# Substitutions in a minibinder against V-type ATPase subunit F

The target is subunit F of the V-type H⁺-transporting ATPase from Bacillota.

Target sequence: MDKNKIAVVGDPSSVMIFKAVGFDVFYEQEPDQIKRRLHTLADEGYVVIYITEMAASLAADVIDEYATATFPAIIPIPAGSKSLGLGMKRVKENVEKAVGADILFKEG

Starting binder sequence: SMMKILILKNHIKSLKEQKADAEKRVEDAKARKEAAKGKDAKKFDKAEKEQYGYEGIVMMKDILIMFAKAILSAEQAQ

Here is the predicted structure of the unmutated complex.
């Protein structure tokens, strides 16, 4: 009951860091694969899906379909802000310092 | 929809709770780092890495809250 199923969908370079903080991460880059992933995650009961703006642009029709649905809530990860990119870079740097190694499947 | 708004509000609440927990862990790690300073270099290094890790988690949670709030605002405007 208290399980919050949250997924992150996008290209590896953009979304791998979310695995370090415990999200379910899915590396999809092709339009049909992104669309199938979104439908599968909705069927599996994910209530929140973060998706990169690039991946969202390739699956806009499916995202529009879920806009009127009860779930999932689909949250785009914006790519256009330089200050946002710097914020994510700092997160990556801190995580790497914390484990003393490359970015891994999970922090720690 | 109203259900989507509730999902987003609950998600933001959970992120805020996780952020607060991580902030507490940052302060706990800082205390251990200070206690080990000049006394135990291995404990100092371990606490410093823990501080960096939890600070990274705090920053990540802030970013996710910002994204979720933007979508929540858009849902509420409809």
């Amino acid at each position: 009951m208290d399980k919050n199923k949250i997924a992150v969908v996008g290209d590896p370079s953009s979304v791998m860091i979310f695995k370090a903080v415990g999200f379910d991460v899915f590396y999809e880059q092709e339009p049909d694969q992104i669309k199938r992933r979104l439908h599968t995650l909705a069927d599996e009961g994910y209530v929140v899906i973060y998706i990169t703006e690039m991946a969202a642009s390739l699956a806009a029709d499916v995202i529009d379909e879920y806009a009127t649905a009860t779930f999932p809530a689909i949250i785009p990860i914006p790519a256009g802000s330089k200050s946002l990119g710097l914020g994510m870079k700092r997160v990556k740097e801190n995580v790497e310092k914390a484990v003393g190694a490359d970015i891994l499947f999970k922090e720690g | 929809s109203m259900m989507k708004i509730l999902i987003l509000k609950n998600h933001i609440k959970s992120l805020k709770e996780q952020k607060a927990d991580a902030e507490k862990r940052v302060e706990d790690a800082k205390a251990r780092k200070e206690a080990a300073k000049g006394k135990d270099a291995k404990k100092f290094d371990k606490a410093e890495k823990e501080q960096y890790g939890y600070e990274g988690i705090v920053m990540m949670k802030d970013i996710l809250i910002m994204f979720a709030k933007a979508i929540l605002s858009a849902e509420q405007a409809q």

All structures and binding outcomes here are computed predictions, with no measurements behind them.

## The binder's helices and the target's nonpolar surface

What happens when the binder takes H11W and I57Y together? H11, on helix 1, rests against target I6, V48 and Y50 and hydrogen-bonds to Y50, while I57, on helix 2, grazes target V21 and E107. The predicted effect is strongly negative, so the starting design remains the running best. The variant cannot be placed reliably on the target. Tryptophan may be too bulky to reproduce histidine's hydrogen bond, but either substitution could be responsible.

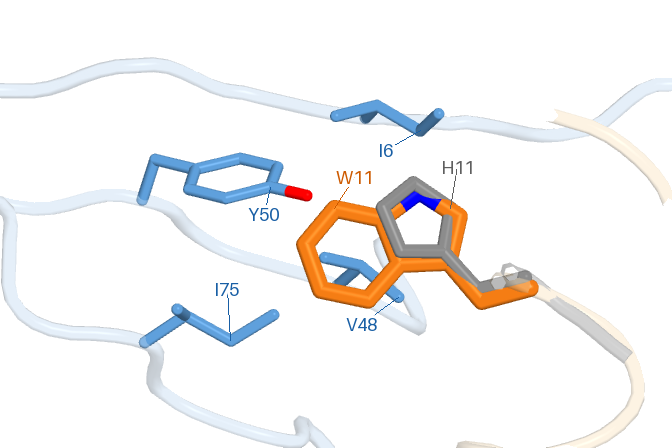
H11W, laid onto the starting pose near target I6, V48 and Y50, with the old side chain gray, the new one orange and target residues blue. Each close-up shows one of several predicted models, with close polar atoms joined by dashes; the discussion ignores those that don't recur across predictions.

How does the binder respond to I63K, which puts a charge where isoleucine meets target G87 and M88? The predicted effect is positive, and this design becomes the running best. K63 makes no lasting target contact, and binder F67 loses touch with target Y50. The contacts do not explain the gain.

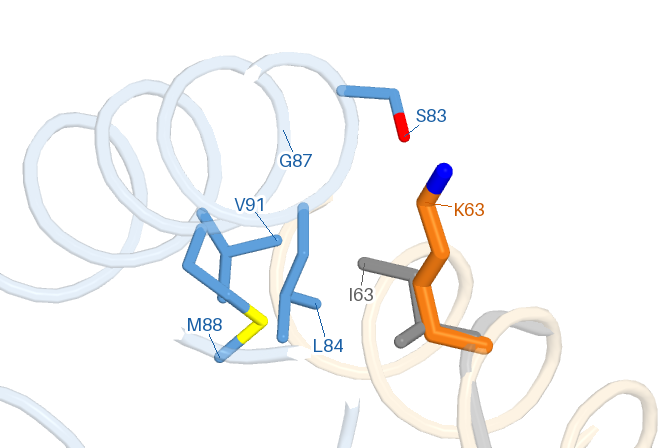
I63K beside target L84, G87 and M88.

What does M60L do, where the binder's methionine lies against the target's helical residues I17, F18, V21 and V91? Its predicted effect is positive, and L60 joins K63 in the running best. Leucine sits against target F18, V21, M88 and V91, while binder K49 parts from target A98. A shorter, less flexible hydrophobic side chain may fill this site while giving up less freedom of movement.

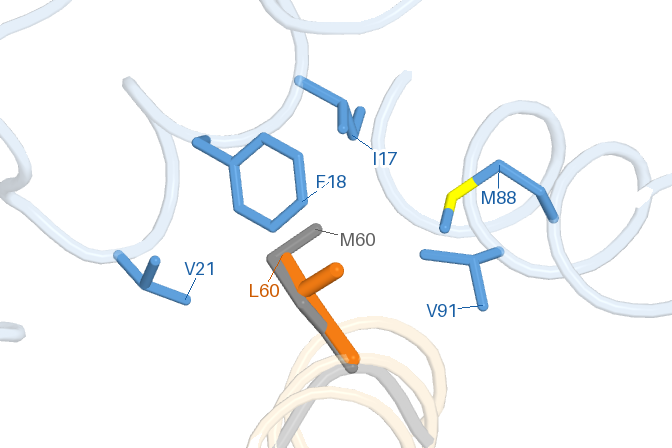
M60L among target I17, F18, V21, M88 and V91.

## Along helix 1

Binder K4 hydrogen-bonds to the backbone of target Y66, A67, A69 and P72 and touches A73, so what follows from K4I? The predicted effect is large and negative, and K4 stays. I4 touches target T70 and A73, but its side chain cannot donate hydrogen bonds, which is the likely cost. Elsewhere, binder S1 gains a hydrogen bond to the backbone of target A69, and binder I57 and K61 lose contact with target V21.

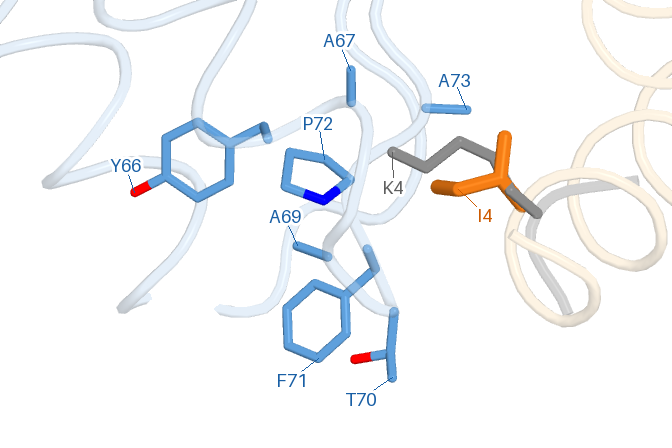
K4I beside target Y66, A67, A69, T70, P72 and A73.

How does K4Y fare, offering a hydroxyl to the same stretch of target backbone? Here too the predicted effect is strongly negative, and the running best keeps its lysine. No dependable bound arrangement emerges. A hydroxyl on a rigid ring probably cannot replace a flexible, charged amino group that can reach neighboring backbone carbonyls.

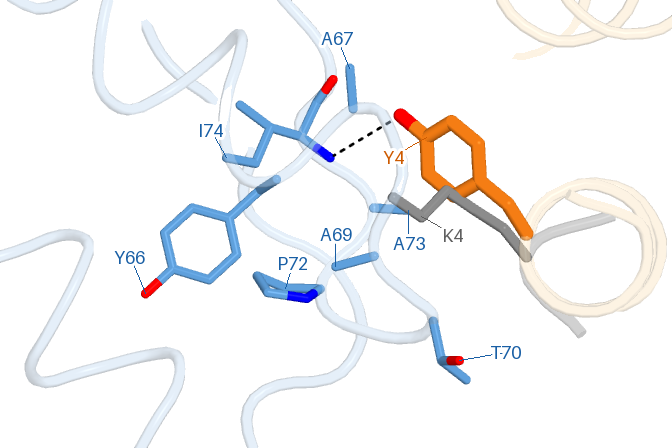
K4Y near target Y66, A67, A69 and P72.

What comes of L15Y, farther along the binder's helix, where leucine only brushes target Y50? The substitution has a strongly negative predicted effect and is dropped. The variant's position on the target is uncertain, so there are no contacts to interpret. The larger ring might crowd the interface or disturb the binder's own fold.

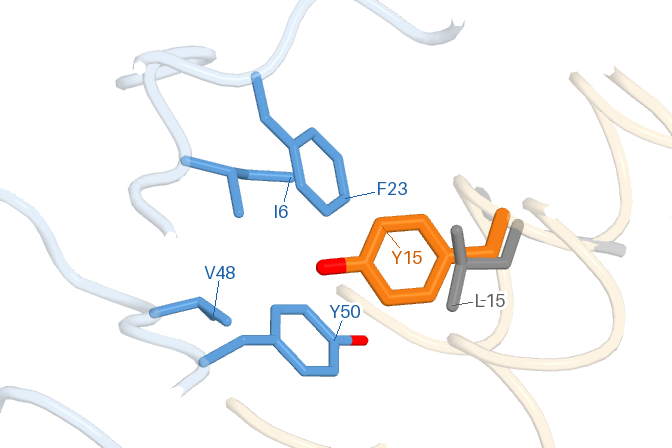
L15Y, laid onto the running best's pose near target I6, F23, V48 and Y50.

## Beside target M88 and at the binder's N-terminus

What if the binder combines D28K with K63L? D28 has no regular partner on the target, and in the running best K63 touches target G87. The predicted effect is neutral, and neither substitution is carried forward. K28 also stays clear of the target, while L63 meets target M88. Binder M59 trades target V91 for N94, and binder F67 regains target Y50. Position 63 seems to accept charged or nonpolar side chains, although the substitutions could be offsetting each other.

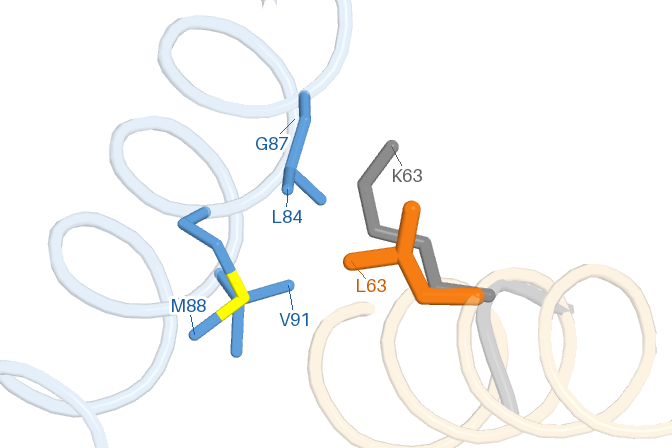
K63L beside target L84, G87, M88 and V91.

How does I7Y play out, where the binder's isoleucine leans on target V47? The predicted effect is sharply negative, so I7 remains. Y7 keeps the V47 contact and also reaches target F71, but binder K4 loses its hydrogen bond to the backbone of target P72. The ring may win its extra contact by nudging K4 out of place.

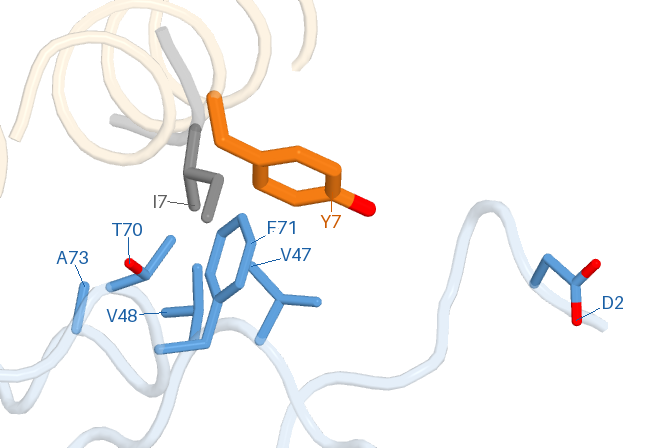
I7Y near target V47, V48, T70 and F71.

What about S1E, at the tip of the binder, where serine makes only glancing contact with target A69? This design shows a negative predicted effect and is set aside. E1 finds no stable partner on the target. Its negative charge may sit poorly near the target's backbone carbonyls, though the contacts offer little evidence.

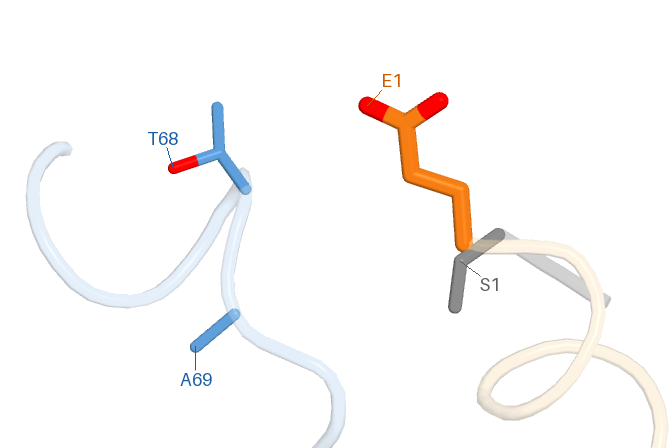
S1E beside target T68 and A69.

## Helix 2, from position 60 to position 71

Binder F67 lies against target I77, P78 and L84, so what does F67E bring? The predicted effect is strongly negative, and phenylalanine is retained. E67 still reaches target I77 and P78 but not L84. Binder K4 also loses its hydrogen bond to target P72, and binder K61 its contact with target V21. A carboxylate is costly to pull out of water, and this nonpolar patch probably offers nothing in return.

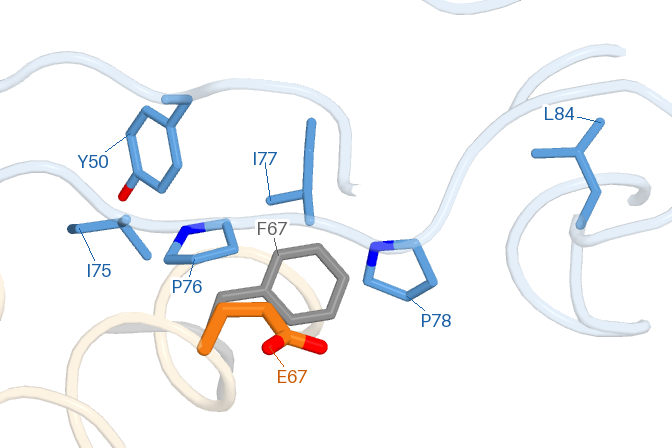
F67E near target I77, P78 and L84.

What happens with F67M at that same patch, paired with E55Q, where the binder's glutamate skims target N94? The predicted effect is about neutral, leaving the running best as it is. M67 meets target Y50, I77 and P78, Q55 still only skims target N94, and binder K4 adds a contact with target T70. Methionine's nonpolar chain appears able to stand in for the ring, although it is not tested alone.

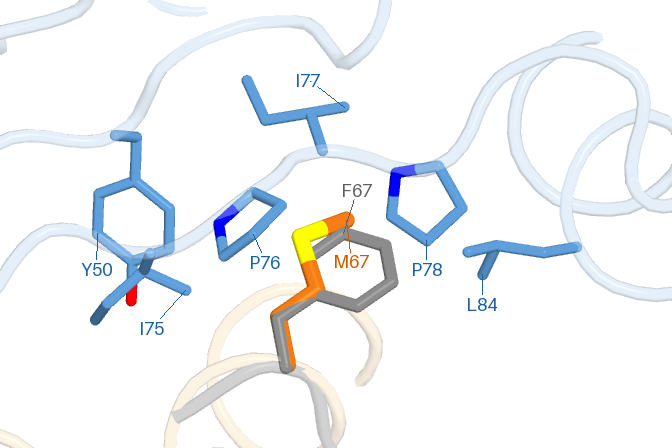
F67M near target Y50, I77, P78 and L84.

How does the binder fare with L60W, where leucine sits among target F18, V21, M88 and V91? A large negative effect is predicted, and L60 stays. W60 touches target F18, V21, F23 and V91 but not M88, and binder K61 separates from target V21. With leucine favored over methionine and tryptophan far behind leucine, the site seems to suit a compact side chain.

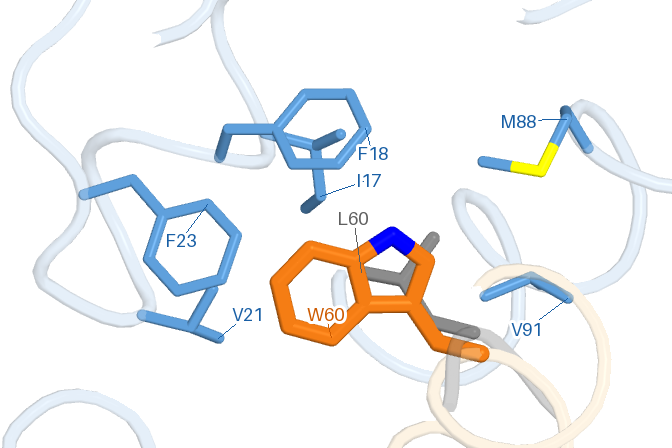
L60W among target F18, V21, F23, M88 and V91.

What results from making A22N and I71A in the binder? A22, on helix 1, has no persistent target contact, while I71 rests on target I75 and P76. Together they have a positive predicted effect, and both enter the running best. N22 remains off the interface, and A71 touches only target I75. Binder K4 gains contact with target T70, and binder F67 with target Y50. A smaller residue at 71 may let the helix settle against the target's strand, but neither substitution can be credited separately.

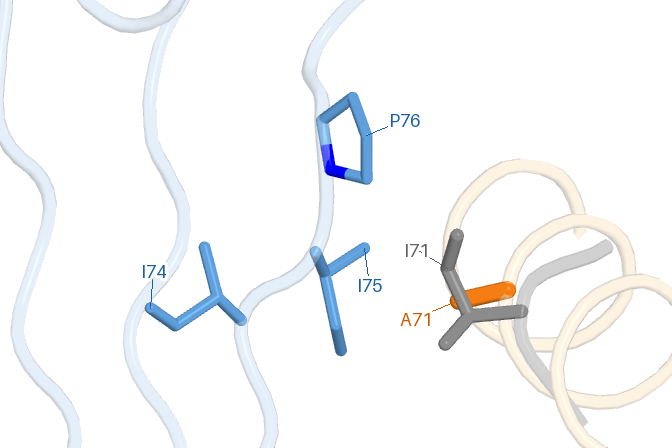
I71A beside target I74, I75 and P76.

Binder F67 now touches target Y50, I77 and P78, so what does F67W change? The predicted effect is neutral, and F67 is kept. W67 preserves those contacts and extends to target F18 and L84, while binder E50 picks up target I103. There is apparently room for a larger ring, but touching more of the target does not by itself improve predicted binding.

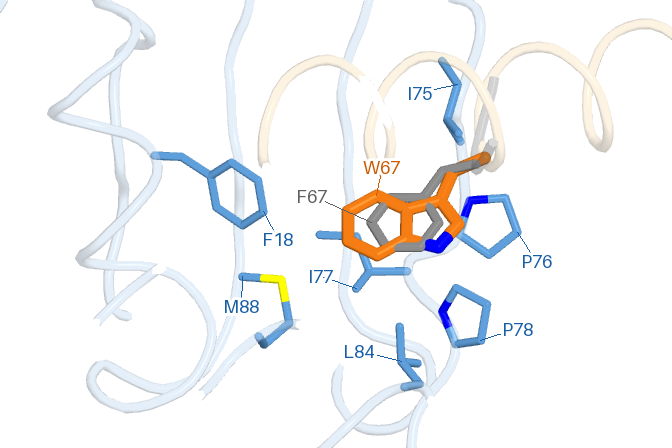
F67W near target F18, I77, P78 and L84.

And L64W, where the binder's leucine lies against target F18, F23 and Y50? The predicted effect is heavily negative, so leucine remains. W64 holds the same partners and adds target I77, but binder L60 loses a contact with target I17, and binder F67 loses target Y50. The bulky ring probably displaces its neighbors on either side along the helix.

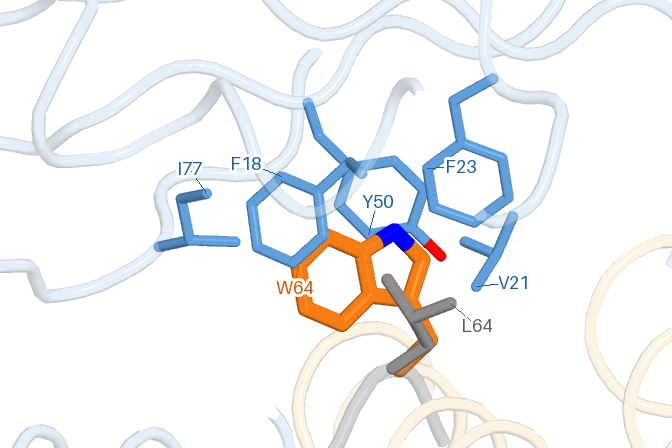
L64W among target F18, F23, Y50 and I77.

What is the effect of A71T, where the binder's alanine touches target I75? It is predicted to be neutral, and the running best keeps A71. T71 makes the same contact with I75, which suggests that the position can accommodate a slightly larger, more polar side chain.

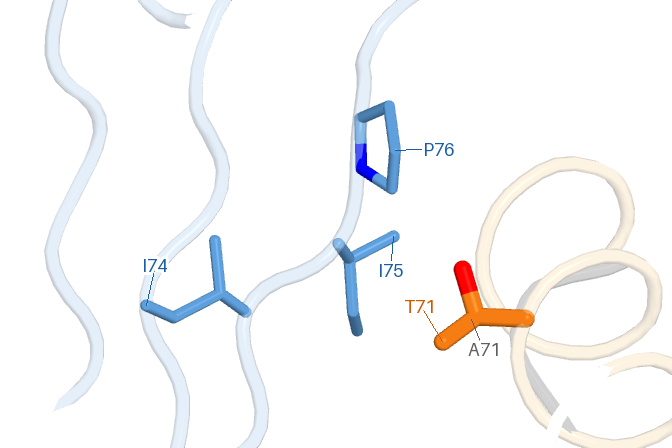
A71T beside target I74, I75 and P76.

## The whole interface

The best design overall carries A22N, M60L, I63K and I71A. Relative to the start, their combined predicted effect is strongly positive, and the interface is modelled with confidence.

Final binder sequence: SMMKILILKNHIKSLKEQKADNEKRVEDAKARKEAAKGKDAKKFDKAEKEQYGYEGIVMLKDKLIMFAKAALSAEQAQ

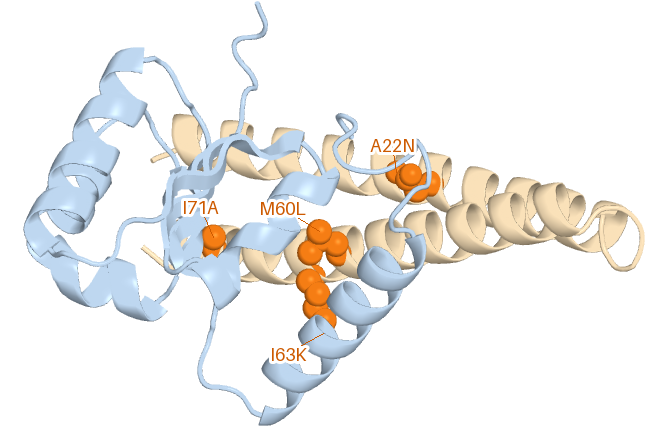
The final complex, with the target pale blue, the binder pale orange and side chains that differ from the start as orange spheres.

On the binder's helix 1, the predictions favor lysine at position 4, donating hydrogen bonds to the target backbone around Y66 to A69. They also support keeping H11, which hydrogen-bonds to target Y50, though its replacement is tested only alongside another substitution. They disfavor isoleucine at 4, tyrosine at 4, 7 or 15, and glutamate at 1.

On helix 2, binder positions 60, 64 and 67 carry the hydrophobic contact with the target surface around F18, V21, Y50 and I77. The predictions favor leucine at 60 and 64 and argue against tryptophan at either. Position 67 does best with a sizeable nonpolar side chain and poorly with glutamate. Nearby, lysine is preferred to isoleucine at 63, and a small residue such as alanine or threonine is enough at 71.